The target is RsbS, the RsbT antagonist protein from Thermomonosporaceae.

Target sequence: MDRVPVLELDGVLLASIQTELTDATVVALQEDLLDRAAATGADGVVIDVSAVEVIDSYLARVLTEITLAVRMLAARTVVAGMRPAVAVTLVEMGLDLPGVETARSPAHALEMLARR

Starting antibody Fv, numbered sequentially along each chain: VH: EVQLQQPGPVLVKPGPSVKISCKASGFISNFYVDHWVKQSHGKSLEWIGLVLTVVNKIYYNQQFKGKATLTVDTSSSTAYMDLNSLTSEDSAVYYCTRTELVSRGSIVWGTGTTVTVSS VL: QIVLTQSPALMAASPGEKVTITCSVSSSVYIRNLHWYQQKSETSPKPWIYGGNNLTSGVPVRFSGSGSGTSYSLTISSMEAEDAATYYCQQRKPFPYTFGGGTKLEIK

Predicted complex (target, then binder):
Amino acid sequence: MDRVPVLELDGVLLASIQTELTDATVVALQEDLLDRAAATGADGVVIDVSAVEVIDSYLARVLTEITLAVRMLAARTVVAGMRPAVAVTLVEMGLDLPGVETARSPAHALEMLARR
Amino acid sequence: EVQLQQPGPVLVKPGPSVKISCKASGFISNFYVDHWVKQSHGKSLEWIGLVLTVVNKIYYNQQFKGKATLTVDTSSSTAYMDLNSLTSEDSAVYYCTRTELVSRGSIVWGTGTTVTVSS
Amino acid sequence: QIVLTQSPALMAASPGEKVTITCSVSSSVYIRNLHWYQQKSETSPKPWIYGGNNLTSGVPVRFSGSGSGTSYSLTISSMEAEDAATYYCQQRKPFPYTFGGGTKLEIK
């Protein structure tokens, strides 16, 4: 089974989303990320979407569910590398994410989380 | 301001189950988490678990797995907790509590339901 | 599971005295996940201090919170009779969420 690795670095969880994920792989990522965020002392989650050039409605919905659920688990969520087309799609679908931070890159996201 | 309404005291016999409701009223956002907490008389508070309705996931304190079952009816803004196989050790005040994501640490507690398990 | 140990379990203070209640945490947590509640007899706990050092709306400014890592404190700069209550600390990351055993604060 292809699974997206969830890395833990200095109390932060990191996952990178690829444009070619199957529906099954995306669901597995949601489960893995939420279970790790719930069980660990990690205080931040970085979701790297820099490899995502075009987003379909399924990936948009799952990404939104992940970010909302992580936020509900009292973690800071930083979405890194969001391209303008992806951001527009999320807004047009009504999936505005209050309280979710964005960053230019995963490295920038890690810097943002370290400051708090 | 959201308010969490719980039923008043209940007296039950050992063995069967009881279901406690927690109905939200007032302003209700889409961004919240519901938890349940047990307080035995004169004792500390114990976290039972929470429900993430956005992804339909439930996380339990291991000590309450098999004892408590948490559900949510989002259409009625009501959370539920079932306690099964009741014993006198289940006699306590049970609270629901809601954490709102859109305000800074906005935590609301229900009025509490006293469960008394009699012989 | 993270164990929170409050000290003292019971104390009394005269009006005007400074009060410090401590919460020791068995493993390091972040201050933003450490909360304090006030509970008076026969009522639900009330959120009091969230994120370790932020006062809930309506909480008097004589209250403050501090700490990091494994050691946290709630301080009342000048005790008043209305401050008599039981105070609980809580950590909310990781699971299971856990509470301290409480500190019952009485007025002399």

All structures here are predicted, and every effect on binding is computed from them rather than measured.

## Round 1: heavy-chain 54 and 55

Heavy-chain V54M and V55N make predicted binding much weaker. These CDR-H2 valines lie against the target's helices, Val54 at Glu65, Leu68, Ala69 and Met72, and Val55 at Gln30, Leu34, Glu65 and Ala69. The variant cannot be placed reliably. A longer methionine or a polar asparagine may suit this largely nonpolar patch poorly. The starting sequence remains the working design.

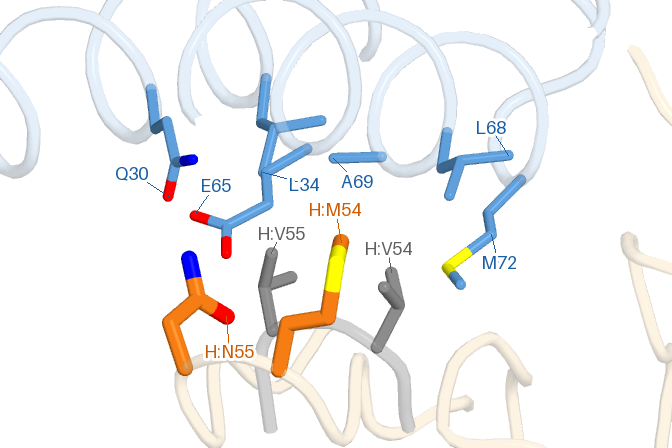
Heavy-chain V54M and V55N near target Leu34, Glu65, Leu68, Ala69 and Met72, with old side chains gray, new ones orange and target residues blue. In every panel, a dashed line is a polar contact in that particular model; some don't hold up in repeat predictions, and the text doesn't count them.

## Round 2: light-chain 32 and 95

With light-chain R32Y and F95Y, predicted binding is much weaker. Arg32 originally forms a salt bridge with target Asp43, while Phe95 touches Ala38 and Leu73 and shares a backbone hydrogen bond with Ala38. No dependable complex emerges, so the lost charge and the hydroxyl added at 95 are both only possible causes. Neither substitution is kept.

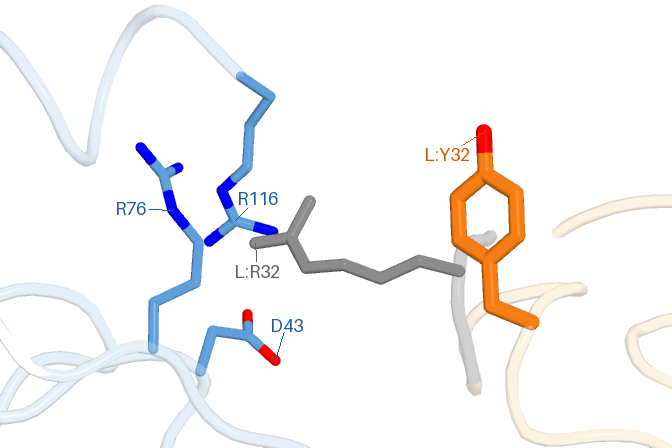
Light-chain R32Y with target Asp43, Arg76 and Arg116.

## Round 3: heavy-chain 33 and 101

Heavy-chain V33A and L101E give stronger predicted binding. Alanine preserves the valine's contact with target Met72. In CDR-H3, glutamate lies against Arg71 and Met72 as leucine did, and adds a salt bridge to Arg71. That charge pairing plausibly helps, although the substitutions are not tested apart. Both enter the working design.

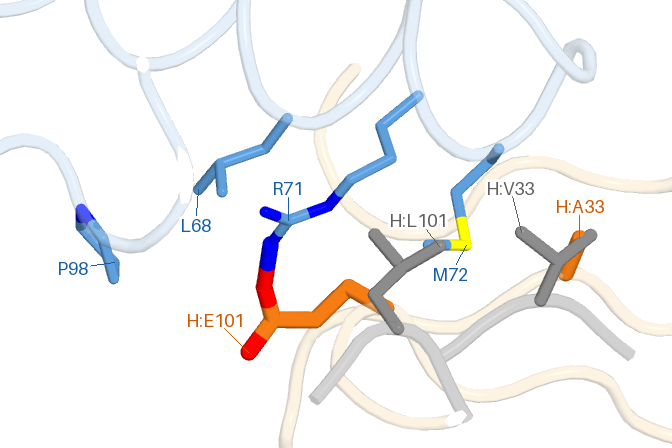
Heavy-chain L101E and V33A with target Leu68, Arg71 and Met72.

## Round 4: heavy-chain 100, light-chain 94

Predicted binding weakens with heavy-chain E100M and light-chain P94V. Position 100 only grazes target Met72 either way, and valine brushes Thr40 and Gly41 much as proline did, though no longer Ala39. Neighbouring light-chain Lys93 loses its hydrogen bonds to the backbone of target Ala37, Ala42 and Leu73, suggesting that the rigid proline helps position CDR-L3. The pair is dropped.

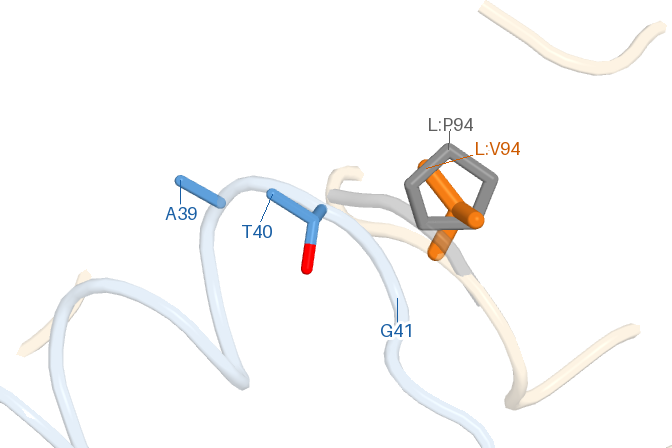
Light-chain P94V with target Ala39, Thr40 and Gly41.

## Round 5: heavy-chain 101, light-chain 93

Heavy-chain E101R together with light-chain K93R leaves predicted binding much weaker. Arg101 gives up target Arg71 and Met72 and touches Leu68 instead. Arg93 retains the lysine's backbone hydrogen bonds, trading contact with target Asp43 for Ala74 and Ala75. Replacing a salt bridge with a positive charge near Arg71 seems the likelier problem. The working design is unchanged.

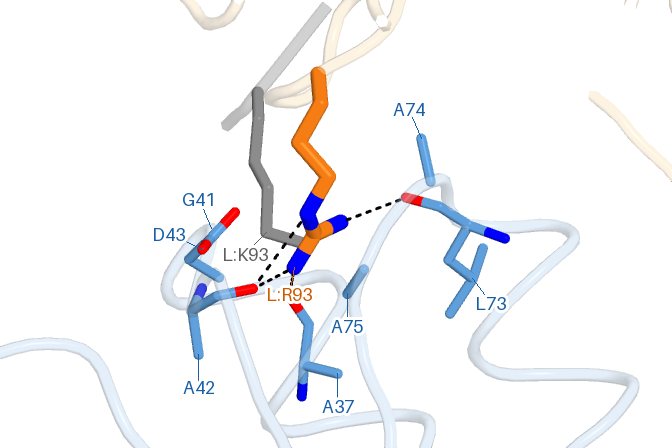
Light-chain K93R with target Ala37, Ala42, Asp43, Leu73, Ala74 and Ala75.

## Round 6: heavy-chain 59, light-chain 30

For heavy-chain Y59N and light-chain Y30W, predicted binding is far weaker. Tyr59 hydrogen-bonds to target Asp35 and covers Ala38, and Tyr30 rests against Asp43 and Arg116. Asparagine offers less nonpolar surface and tryptophan needs more room, but the variant's placement is too uncertain to show which matters. Both are discarded.

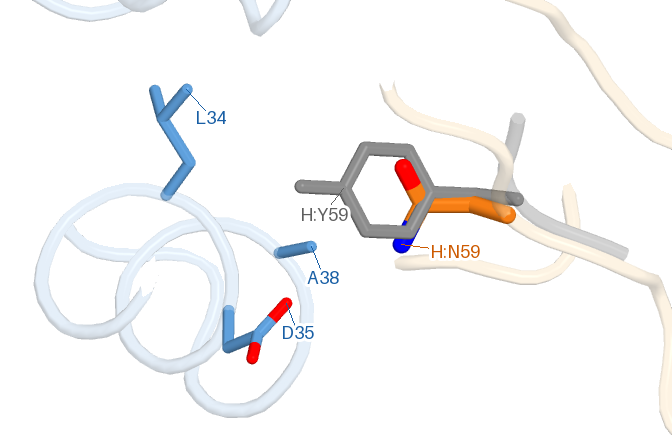
Heavy-chain Y59N with target Leu34, Asp35 and Ala38.

## Round 7: heavy-chain 106, light-chain 30

Predicted binding is stronger after heavy-chain S106M and light-chain Y30K. Position 106 has no consistent target contact as either residue. In CDR-L1, lysine replaces the tyrosine's contacts with a salt bridge to target Asp43, and light-chain Lys93 also pairs with that aspartate. Positive charge beside this acidic loop residue may help, though an indirect effect of Met106 is possible. Both are carried forward.

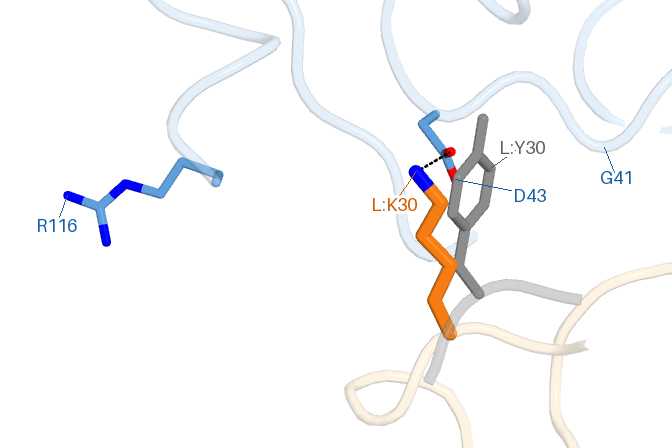
Light-chain Y30K with target Gly41, Asp43 and Arg116.

## Round 8: heavy-chain 31 and 52

Heavy-chain F31Y and L52F result in weaker predicted binding. Tyr31 meets target Leu68 as phenylalanine did, and Phe52 adds Ala69 to the leucine's contacts with Met72 and Leu73. The contacts do not explain the decline, though the extra bulk or hydroxyl could fit poorly. The working design keeps Phe31 and Leu52.

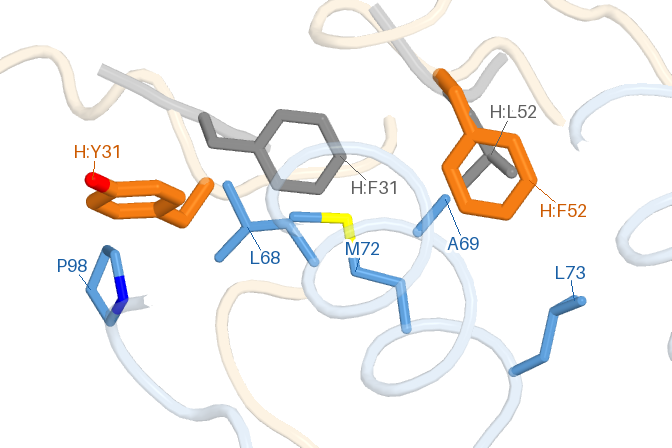
Heavy-chain L52F and F31Y with target Leu68, Ala69, Met72 and Leu73.

## Round 9: heavy-chain 57 and 59

Heavy-chain K57R and Y59R make predicted binding far weaker. Position 57 exchanges its salt bridge with target Asp35 for one with Glu31 and a hydrogen bond to Gln30. Arg59 pairs with Glu31 and Asp35 but loses the tyrosine's contact with Ala38 and its hydrogen bond to the Leu34 backbone. Heavy-chain Leu52 also leaves target Leu73. The new salt bridges apparently cannot offset the disturbed nonpolar fit, and neither arginine stays.

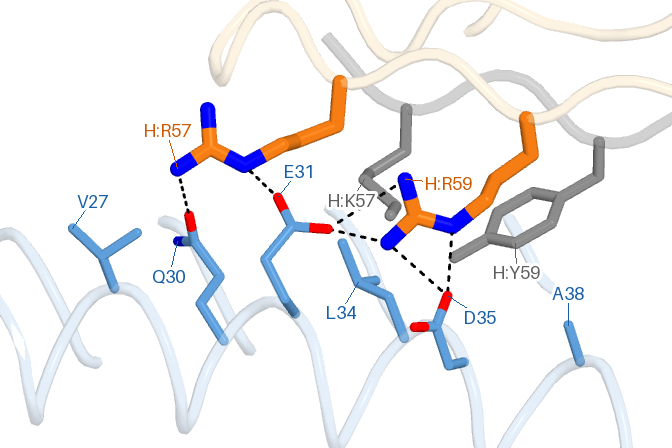
Heavy-chain Y59R and K57R with target Gln30, Glu31, Leu34, Asp35 and Ala38.

## Round 10: heavy-chain 99, light-chain 95

Combining heavy-chain T99D with light-chain F95V strengthens predicted binding. Aspartate has only marginal contact with target Met72, which threonine lay against. Valine loses the phenylalanine's reach to Leu73 but stays against Ala38 and forms a backbone hydrogen bond with it. Light-chain Pro94 now settles against target Ala39 and Thr40, so the smaller side chain may let CDR-L3 sit closer. The working design takes both substitutions.

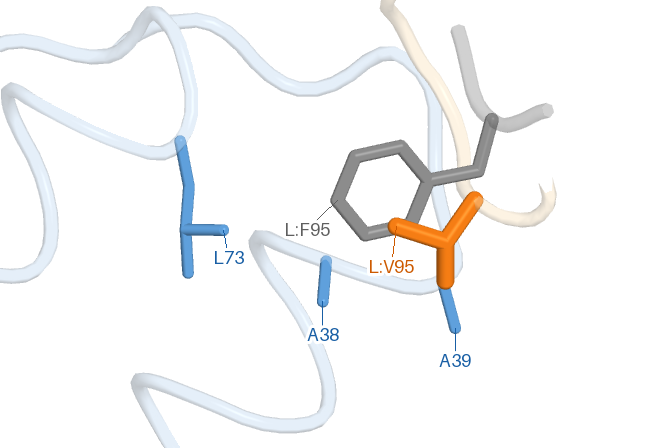
Light-chain F95V with target Ala38, Ala39 and Leu73.

## Round 11: heavy-chain 31 and 55

Predicted binding is about the same with heavy-chain F31L and V55I. Leu31 keeps target Leu68 but loses Ala69 and Met72, while Ile55 keeps Leu34 and Glu65 but loses Ala69. Heavy-chain Val54 picks up Ala69 in place of Glu65. Similar hydrophobic residues seem able to share out this surface differently. The pair is not adopted.

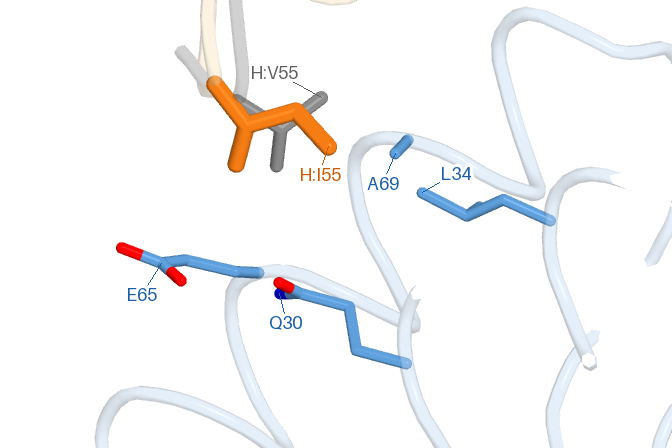
Heavy-chain V55I with target Gln30, Leu34, Glu65 and Ala69.

## Round 12: heavy-chain 59, light-chain 30

Heavy-chain Y59I and light-chain K30N leave predicted binding essentially unchanged. Isoleucine retains only target Ala38, giving up the tyrosine's hydrogen bonds to Leu34 and Asp35, and asparagine loses the Asp43 salt bridge. Those polar contacts therefore look dispensable here. Nonpolar cover of Ala38 may matter more, which would also fit the rounds with asparagine and arginine at 59. Tyr59 and Lys30 remain.

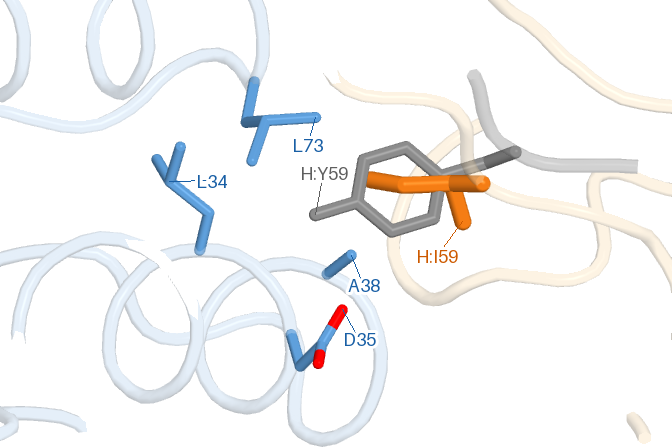
Heavy-chain Y59I with target Leu34, Asp35, Ala38 and Leu73.

## Round 13: heavy-chain 55, light-chain 97

Weaker predicted binding follows heavy-chain V55Y and light-chain Y97R. Tyr55 keeps the valine's contacts and adds hydrogen bonds to target Gln30 and the Ile66 backbone. Arg97 loses the tyrosine's slight contact with Met72 and Leu73. The added bonds do not account for the result; crowding at 55 or a charge near those hydrophobic residues might. Both are set aside.

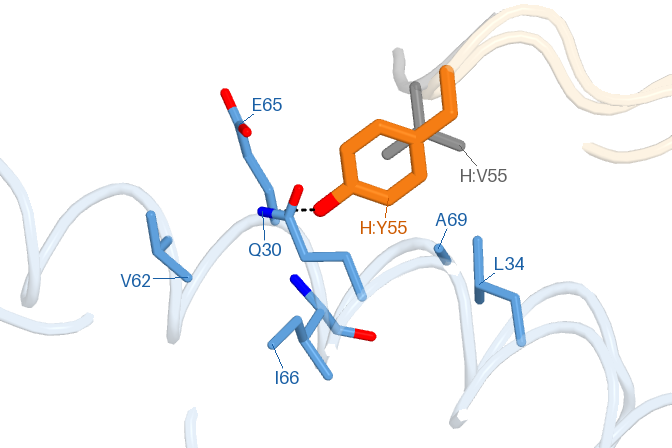
Heavy-chain V55Y with target Gln30, Leu34, Glu65, Ile66 and Ala69.

## Round 14: heavy-chain 57, light-chain 93

With heavy-chain K57N and light-chain K93Y, predicted binding is weaker. Asn57 reduces the salt bridge with target Asp35 to a hydrogen bond. Tyr93 touches Ala38, Leu73 and Ala74 and bonds to the Met72 backbone, but loses the lysine's bonds to the backbone of Ala37, Ala42 and Leu73. Either lost positive charge could be responsible, and both lysines are retained.

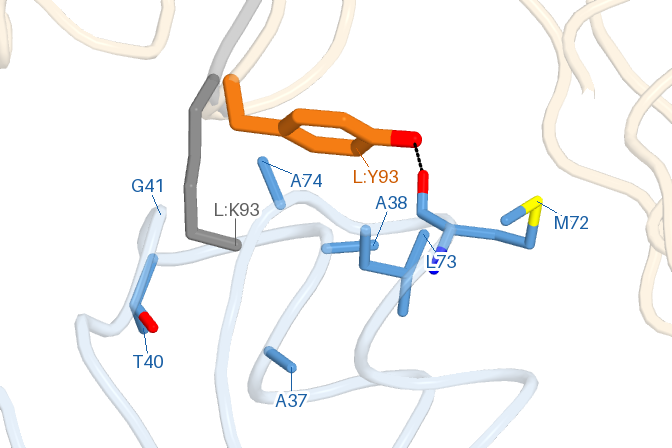
Light-chain K93Y with target Ala37, Ala38, Met72, Leu73 and Ala74.

## The final design

The best design carries heavy-chain V33A, T99D, L101E and S106M with light-chain Y30K and F95V. Its predicted binding is much stronger than at the start, and its interface is modelled with confidence.

Final sequence: VH: EVQLQQPGPVLVKPGPSVKISCKASGFISNFYADHWVKQSHGKSLEWIGLVLTVVNKIYYNQQFKGKATLTVDTSSSTAYMDLNSLTSEDSAVYYCTRDEEVSRGMIVWGTGTTVTVSS VL: QIVLTQSPALMAASPGEKVTITCSVSSSVKIRNLHWYQQKSETSPKPWIYGGNNLTSGVPVRFSGSGSGTSYSLTISSMEAEDAATYYCQQRKPVPYTFGGGTKLEIK

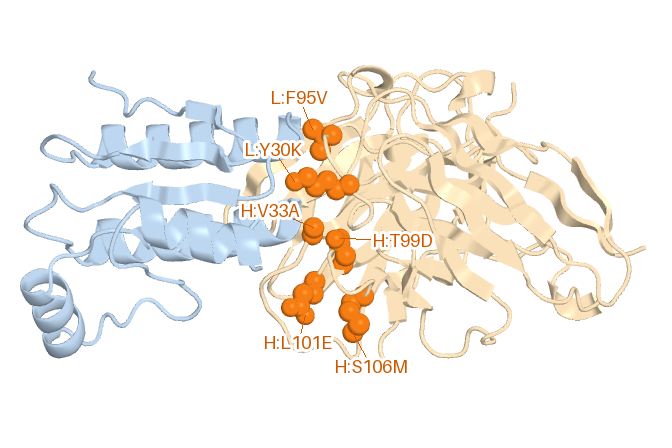
The final complex, with the target pale blue, the binder pale orange and side chains that differ from the start as orange spheres.

## What the target wants

The predictions favor hydrophobic cover of target Leu34, Leu68, Ala69, Met72 and Leu73, supplied by heavy-chain Phe31, Ala33, Leu52, Val55 and Val102, with Val54 alongside at Glu65. Leucine at 31 and isoleucine at 55 are tolerated together. Target Ala38 appears to want a nonpolar surface, from tyrosine or isoleucine at heavy-chain 59 and a compact valine at light-chain 95.

Around that patch, the predictions favor heavy-chain Lys57 at target Asp35, light-chain Lys93 at the backbone of Ala37, Ala42 and Leu73, and light-chain Pro94 against Ala39 and Thr40. Light-chain Lys30 complements target Asp43 but seems replaceable. Glutamate is preferred at heavy-chain 101, although its salt bridge to target Arg71 is not evident in the final model.

The predictions argue against arginine at heavy-chain 101, asparagine or arginine at 59, larger aromatics at 52 and 55, and removal of light-chain Pro94 or Lys93. Each warning is tentative because every substitution comes paired with another. Extra hydrogen bonds and salt bridges do not by themselves ensure stronger predicted binding.